Edits to an antibody Fv against a DUF4102 domain-containing protein

The target was a DUF4102 domain-containing protein from Gammaproteobacteria.

Target sequence: MKLCARQVAASRPMVTPYKMTDGGGLYLEVNTNGSKAWRMKYRFGGKEKRLSFGMYPLVSLADAPIIFRRVSHEYIYGSKKY

Starting Fv, numbered sequentially along each chain: VH: QVQLQESGAELVRPGASVKLSCKASGYTSPFSYSNWVKQRPGQGLEWIGNINIGNGGTNYNQKFKDKATLTVDKSSNTAYIQLSSPTSEDSAVYYCTRTVILKQYWGQGTTLTVSA VL: DIQLTQSPALMSASPGEKVTMTCSASSSAYLMYWYQQKPRSSPKPWIYLASSLASGVPARFSGSGSGTSYSLTISSMEAEDAATYYCQQTLDYPRTFGGGTKLELK

Folding the sequences together gives this model.
Amino acid sequence: MKLCARQVAASRPMVTPYKMTDGGGLYLEVNTNGSKAWRMKYRFGGKEKRLSFGMYPLVSLADAPIIFRRVSHEYIYGSKKY
Amino acid sequence: QVQLQESGAELVRPGASVKLSCKASGYTSPFSYSNWVKQRPGQGLEWIGNINIGNGGTNYNQKFKDKATLTVDKSSNTAYIQLSSPTSEDSAVYYCTRTVILKQYWGQGTTLTVSA
Amino acid sequence: DIQLTQSPALMSASPGEKVTMTCSASSSAYLMYWYQQKPRSSPKPWIYLASSLASGVPARFSGSGSGTSYSLTISSMEAEDAATYYCQQTLDYPRTFGGGTKLELK
């Protein structure tokens, strides 16, 4: 489920953009020009939404899950505690 | 679409505690935070802190920890900032903001004047 | 704390000129926002997440950057663009603002 450095290093651009999931709604989008963008899925108002918060490798494989958890915890799940 | 209505301008004497309010209308989400931002005349913006609307959890800028107390009334969707022992340094415009899924909504600001 | 340094503090531009201002972070910020503020008005959300324009923002504005280096660009200055622009990071607590760039019409 979690991406590793070997998987990202082996990834190649294709004729259409594609996703490499890291789990929980976090994924790396590989574009046709070879650029790799970190994206996350979330739900808002009953609809699935997506946002992007940076490019690999500037946002590292180690940092992306941390950013994802901070955004999810504060904005998606922040009021789940009763 | 969130709309924020802040309380009216305040003129207080030094040391007289003051409480400012910010009522949100429109979308009310447990995923939102109420933030407070200070701006003195001709100066930049300072983040004071925020409060989670759903659970009341707070985060303070250390600079304001002994000055400001943030509270929320969930039933009225109203956030409050209480300023203790105001001095002339506390004279500023205080903005409330609401953060909803990485989007920011701003009130019109409340002017606080602490007269000597 | 993530400290934000905006450069320049003050600049001027003639109508039609390209304008670029910067916001540098003391450590990686990623979740960068920009605000436009005119005198006696509240700050207005202008750019979300480094590069997404807020509703109603003219297409001549753009934002870019990642990590520790961010910029706001106006492709062709207009008189109504004269304002103070602030950056803000929302990755870490405390949330912090840059000191602002005041853009004047020349």

All structures and binding outcomes below were predicted by computer rather than measured.

Round 1 made light-chain L91W, replacing a leucine that lay against target R70. A large enhancement of binding was predicted, and the variant became the running best. The tryptophan reached target I66 and I67 as well as R70, to which its backbone formed a hydrogen bond. Its broad ring probably covered more of this helix's nonpolar surface.

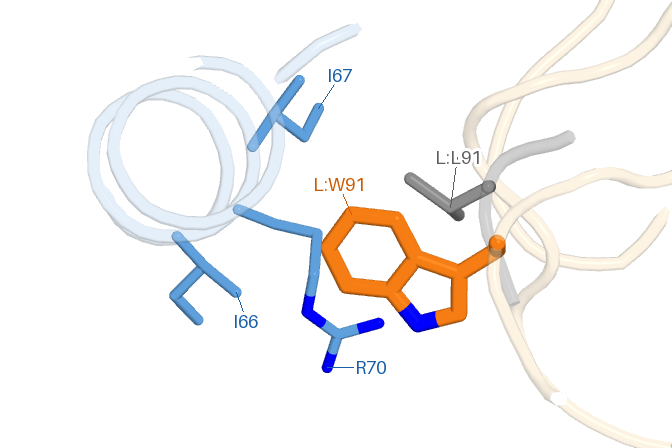
Light-chain L91W beside target I66, I67 and R70, with the old side chain gray, the new one orange and target residues blue. Each close-up shows one of several predicted models, with close polar atoms joined by dashes; a bond that most other predictions lack is treated as absent in the text.

Round 2 combined heavy-chain Y33H and L102I with light-chain L31T and T90Y. The original residues touched, respectively, target E74; L51, V71 and Y75; V71 and Y75; and Y75. Against the running best, the variant ranked far lower for predicted binding. Heavy-chain H33 and light-chain Y90 made no stable contact, heavy-chain I102 kept only L51, and light-chain T31 just grazed V71. The collective retreat from Y75 may explain the drop.

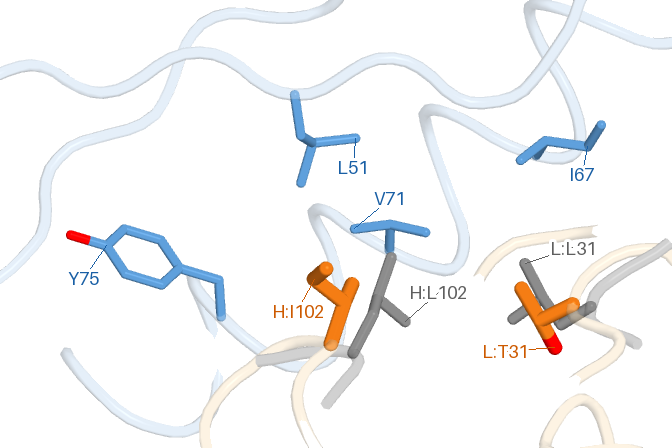
Heavy-chain L102I and light-chain L31T with target L51, I67, V71 and Y75.

Round 3 made light-chain L31A, L49D, Y93F and R95S. The leucines had rested on target V71 and Y75 and on F53, respectively, while the tyrosine hydrogen-bonded to E74 and the arginine formed a salt bridge with it. The set was predicted to be highly detrimental to binding. No reliable complex emerged, possibly because nonpolar packing and polar anchors were removed together.

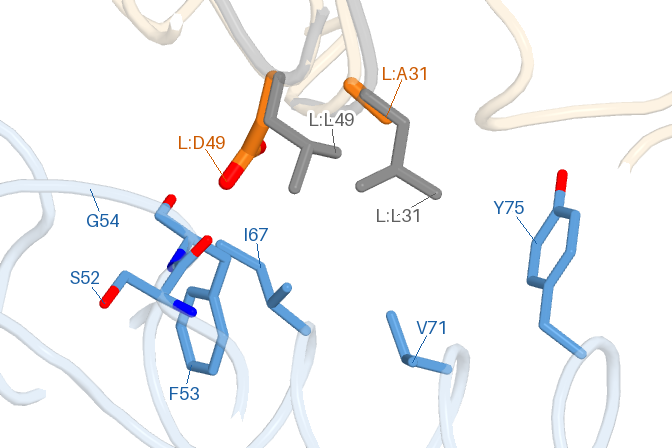
Light-chain L31A and L49D, laid onto the earlier design's pose, with target F53, V71 and Y75.

Round 4 tested heavy-chain Y27W, where tyrosine contacted target F44. Predicted affinity showed no real departure from the running best, which was retained. The tryptophan held no stable contact, suggesting that the tyrosine's contact had contributed little.

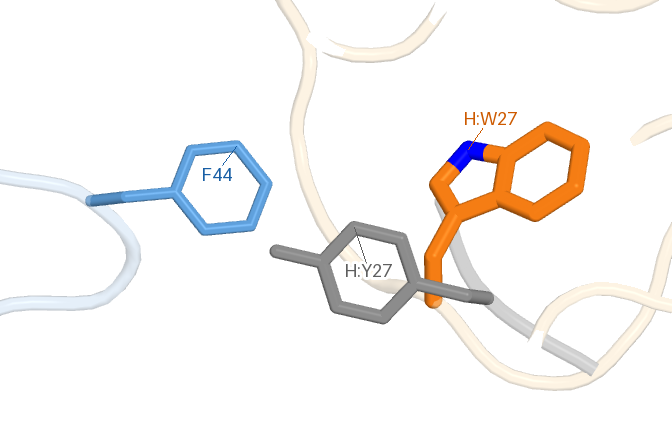
Heavy-chain Y27W with target F44.

Round 5 made heavy-chain L102R, replacing the leucine against target L51, V71 and Y75. Severe impairment of binding was predicted. The arginine kept only L51, the binder shifted, and contacts elsewhere with F44, F53 and E74 were lost. A long, charged side chain was probably ill suited to this hydrophobic patch.

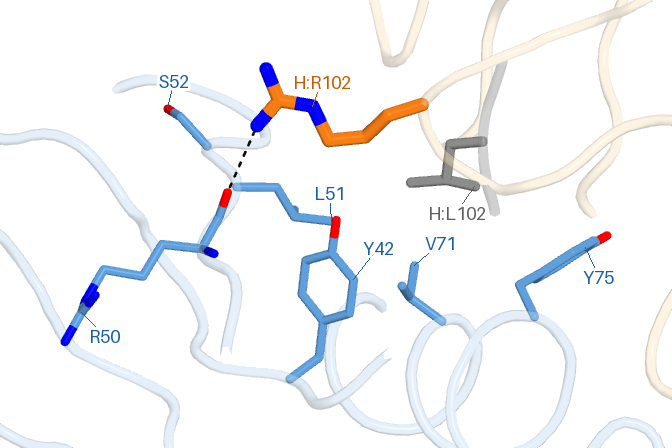
Heavy-chain L102R with target L51, V71 and Y75.

Round 6 paired heavy-chain L102V, at the same patch, with light-chain S52N, where serine had no stable contact. The variant ranked higher for predicted binding and became the running best. Valine preserved the leucine's contacts, and asparagine added a hydrogen bond to the backbone of target S52. Either the compact fit or the new bond could have helped.

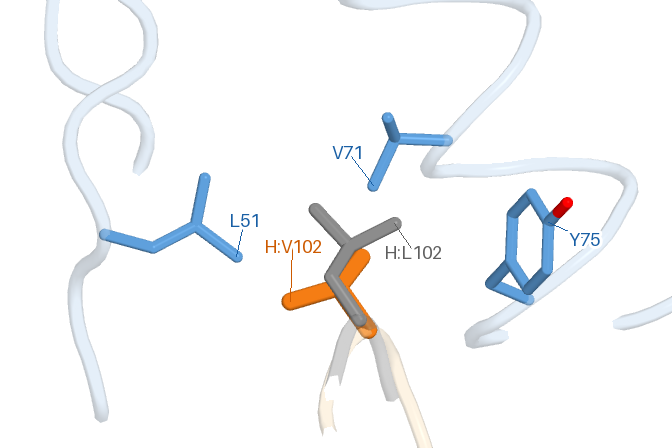
Heavy-chain L102V with target L51, V71 and Y75.

Round 7 tested heavy-chain I101P, where isoleucine sat against target Y42, F44 and I76. The edit was predicted to be neutral for binding and was not kept. Proline touched the same residues, so its small nonpolar ring apparently sufficed.

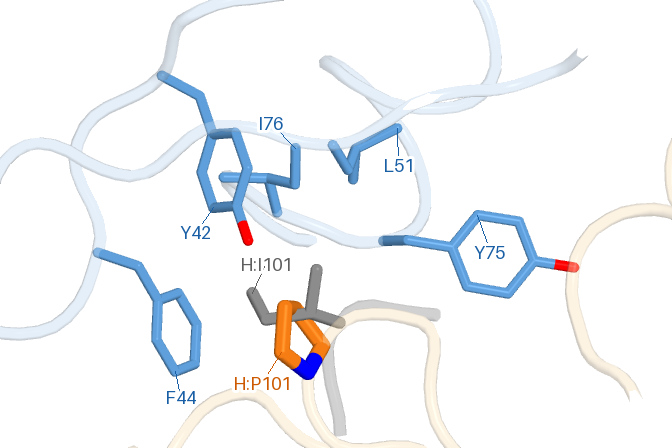
Heavy-chain I101P with target Y42, F44 and I76.

Round 8 combined heavy-chain G57N, I101R and V102P with light-chain T90H. The glycine had no stable contact, the isoleucine and valine occupied the hydrophobic sites just described, and the threonine hydrogen-bonded to target Y75. Computed affinity declined from the running best. Arginine bonded to the backbone of target I76 but left Y42, proline left V71, and histidine kept only part of the bonding to Y75. These losses may have outweighed the new contacts.

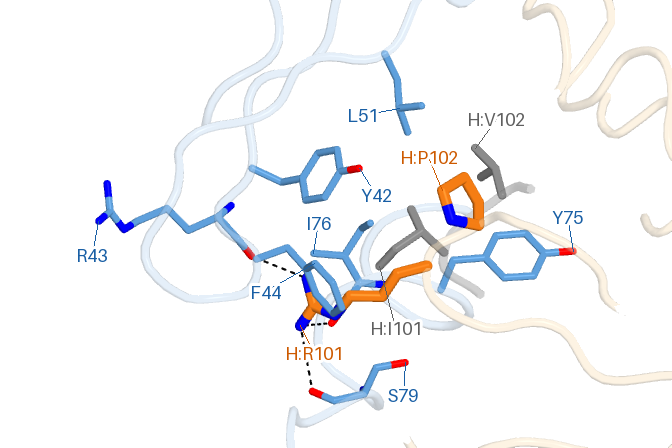
Heavy-chain I101R and V102P with target Y42, F44, L51, Y75 and I76.

Round 9 combined heavy-chain Y27P with light-chain Y30R, D92Y and R95F. The original residues touched, respectively, target F44; D63 and I67; R70, marginally; and E74 and Y75. Binding was predicted to be impaired. Light-chain R30 gained a salt bridge to D63, but phenylalanine could not maintain the one to E74. That loss, along with light-chain L31 leaving V71 and Y75, was a plausible cause.

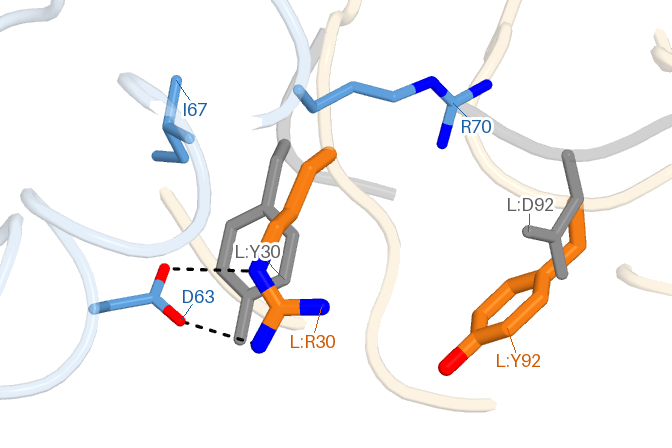
Light-chain Y30R and D92Y with target D63, I67 and R70.

Round 10 combined heavy-chain S29W and F31Y with light-chain Y30H and L49N. The original residues contacted, respectively, target F44; Y77 and G78; D63 and I67; and F53. The variant ranked below the running best for predicted binding. Histidine lost the tyrosine's hydrogen bond to D63, but the packing persisted and tryptophan added a bond to the backbone of I76. The contacts did not clearly explain the decline.

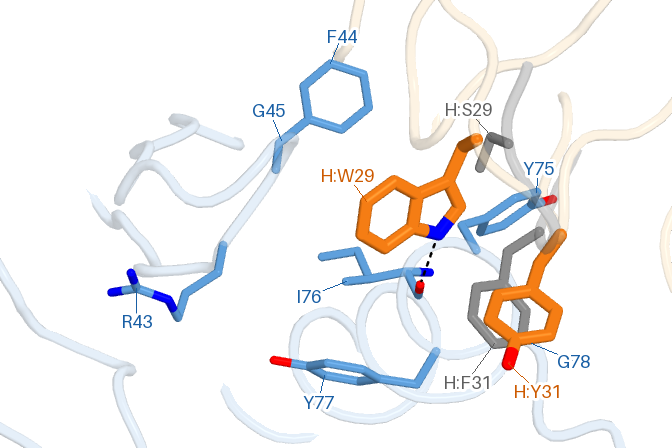
Heavy-chain F31Y and S29W with target F44, I76, Y77 and G78.

Round 11 combined heavy-chain Y27V, Y33L and I101F with light-chain L31R. The original residues met, respectively, target F44; the E74 backbone; Y42, F44 and I76; and V71 and Y75. The set was predicted to be very harmful to binding. The complex could not be modelled reliably, although placing a charge against V71 and Y75 was one possible cause.

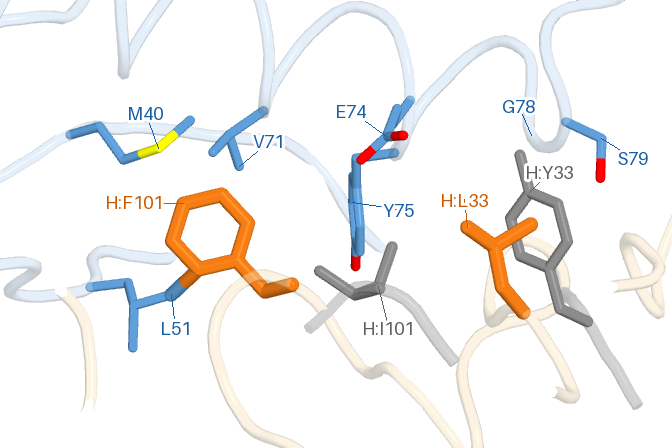
Heavy-chain I101F and Y33L with target V71, E74 and Y75.

Round 12 combined heavy-chain Y33F, I101P and K103E with light-chain L49I. The tyrosine bonded to the backbone of target E74, the isoleucine touched Y42, F44 and I76, the lysine had no stable contact, and the leucine touched F53. Predicted affinity improved, and all four edits entered the running best. Phenylalanine only brushed E74, proline kept F44 and I76, and glutamate made no stable contact. Light-chain I49 moved to target L51, joined by light-chain Y48. Better coverage of L51 may have helped, but no single edit could be credited.

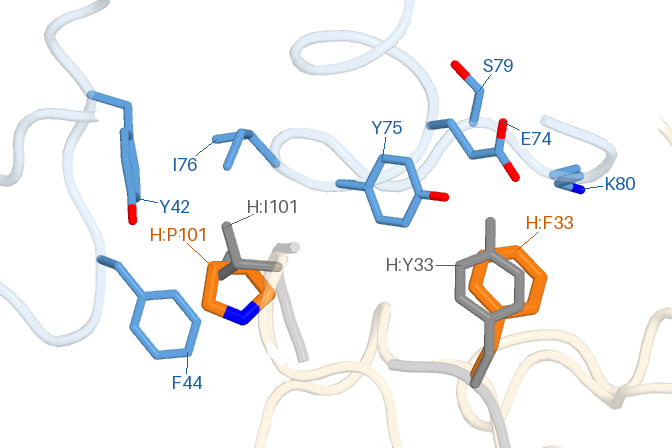
Heavy-chain I101P and Y33F with target F44, E74 and I76.

Round 13 combined heavy-chain F31L and P101K with light-chain Y33N and R95K. The original residues touched, respectively, target Y77 and G78; F44 and I76; Y75, marginally; and E74. A large impairment of binding was predicted. The salt bridge to E74 survived and new hydrogen bonds reached Y75, but leucine lost Y77, and heavy-chain S29 and V100 left F44. Reduced packing on these aromatic residues, with a lysine beside F44, may have been responsible.

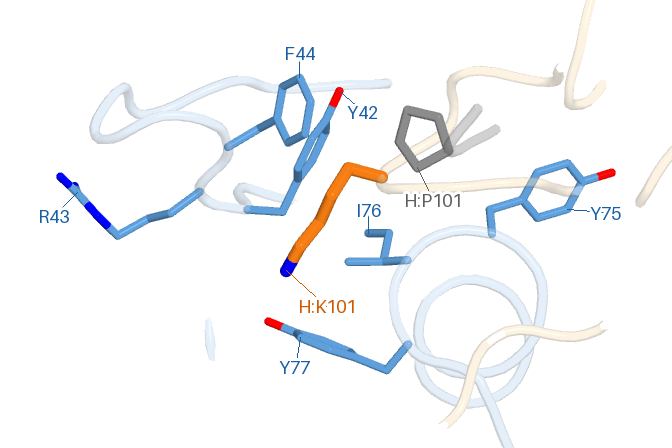
Heavy-chain P101K with target Y42, F44, Y75 and I76.

Round 14 combined heavy-chain F31Y and P101L with light-chain I49L and T90H. The original residues contacted, respectively, target Y77 and G78; F44 and I76; L51; and Y75. The variant ranked lower than the running best for modelled binding. Tyrosine added a bond to the Y77 backbone and both leucines kept their partners. Histidine, however, lost the threonine's side-chain hydrogen bond to Y75, a possible contributor.

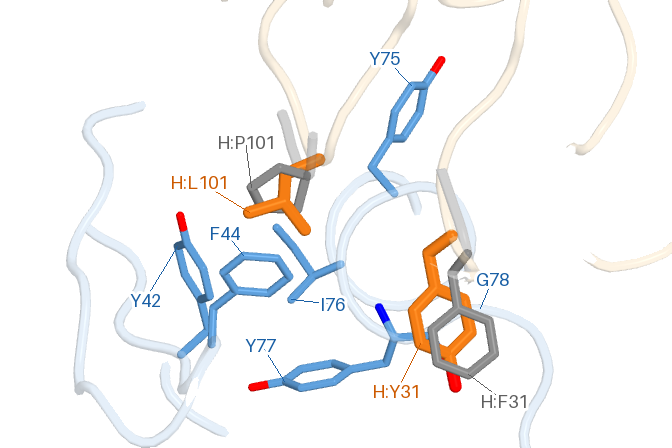
Heavy-chain F31Y and P101L with target F44, I76, Y77 and G78.

Round 15 made light-chain L31S and T90P. The leucine had lain against target V71 and Y75, and the threonine bonded to Y75 through both backbone and side chain. The pair was predicted to be strongly detrimental to binding. Serine made no stable contact and proline kept only the backbone bond, which probably left Y75 poorly held.

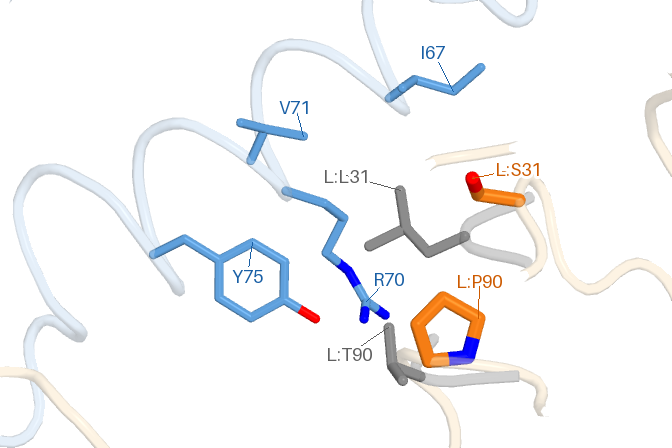
Light-chain L31S and T90P with target V71 and Y75.

Round 16 combined heavy-chain G57L and T58Y with light-chain S51Y and T90P. The heavy-chain sites had no stable contact, the serine skimmed target S52, F53 and G54, and the light-chain threonine bonded to Y75. Predicted affinity fell below the running best. Light-chain Y51 settled against F53 and G54, but proline again lacked the side-chain bond to Y75. The milder decline than in round 15 hinted that light-chain L31 mattered, although the accompanying edits differed.

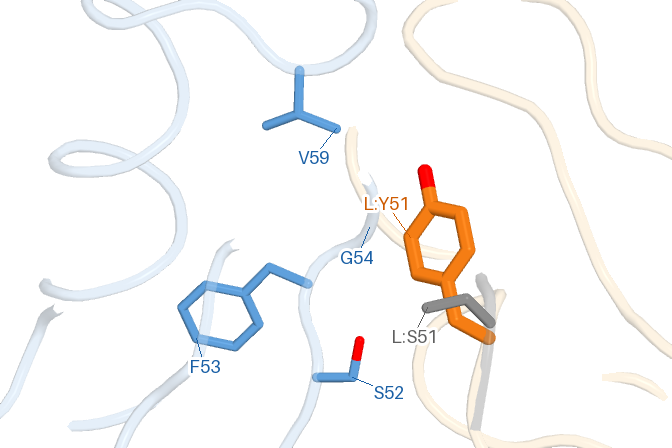
Light-chain S51Y with target S52, F53 and G54.

Round 17 tested heavy-chain F31W, where phenylalanine rested on target Y77 and G78. No net effect on binding was predicted, and the edit was not kept. Tryptophan touched the same residues, so the larger ring apparently added little.

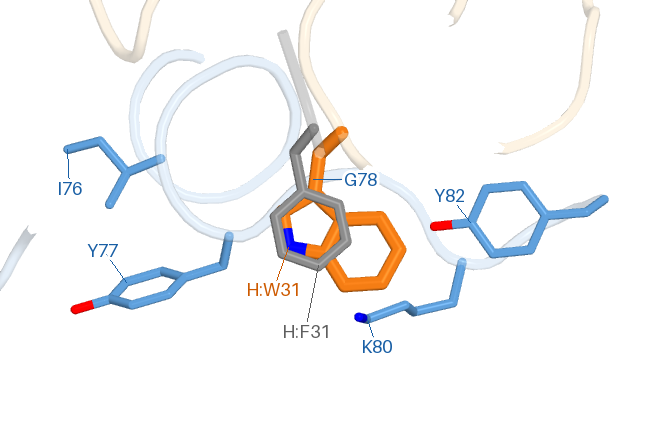
Heavy-chain F31W with target Y77 and G78.

The overall best was the round 12 design, carrying heavy-chain Y33F, I101P, L102V and K103E and light-chain L49I, S52N and L91W. Its predicted binding was far better than that of the starting design, and its interface was modelled with moderate confidence.

Final sequence: VH: QVQLQESGAELVRPGASVKLSCKASGYTSPFSFSNWVKQRPGQGLEWIGNINIGNGGTNYNQKFKDKATLTVDKSSNTAYIQLSSPTSEDSAVYYCTRTVPVEQYWGQGTTLTVSA VL: DIQLTQSPALMSASPGEKVTMTCSASSSAYLMYWYQQKPRSSPKPWIYIASNLASGVPARFSGSGSGTSYSLTISSMEAEDAATYYCQQTWDYPRTFGGGTKLELK

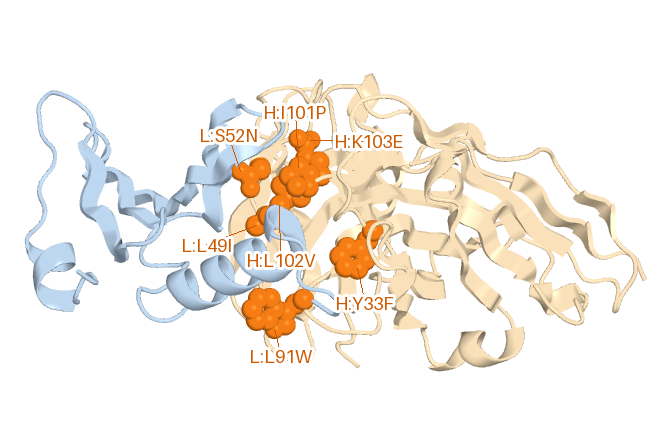
The final complex, with the target pale blue, the binder pale orange and side chains that differ from the start as orange spheres.

Overall, the predictions favored nonpolar coverage of the target's helical face and neighboring strands. The clearest preference was for a large aromatic residue at light-chain 91, against target I66 and R70. They also favored valine or leucine at heavy-chain 102 against L51 and Y75, and proline or isoleucine at heavy-chain 101 against F44 and I76. Phenylalanine and tryptophan served equally at heavy-chain 31, over Y77 and G78.

Light-chain positions other than 91 were tested only in combination, so their preferences were less certain. The better designs retained L31 against target V71 and Y75, T90 hydrogen-bonded to Y75, R95 paired with E74, and Y30 bonded to D63. The best also placed light-chain I49 against L51 and N52 on the target's S52 backbone. The predictions disfavored arginine at heavy-chain 102 and, more tentatively, a charge at heavy-chain 101, a small or charged residue at light-chain 31, and trading away established packing for additional polar contacts.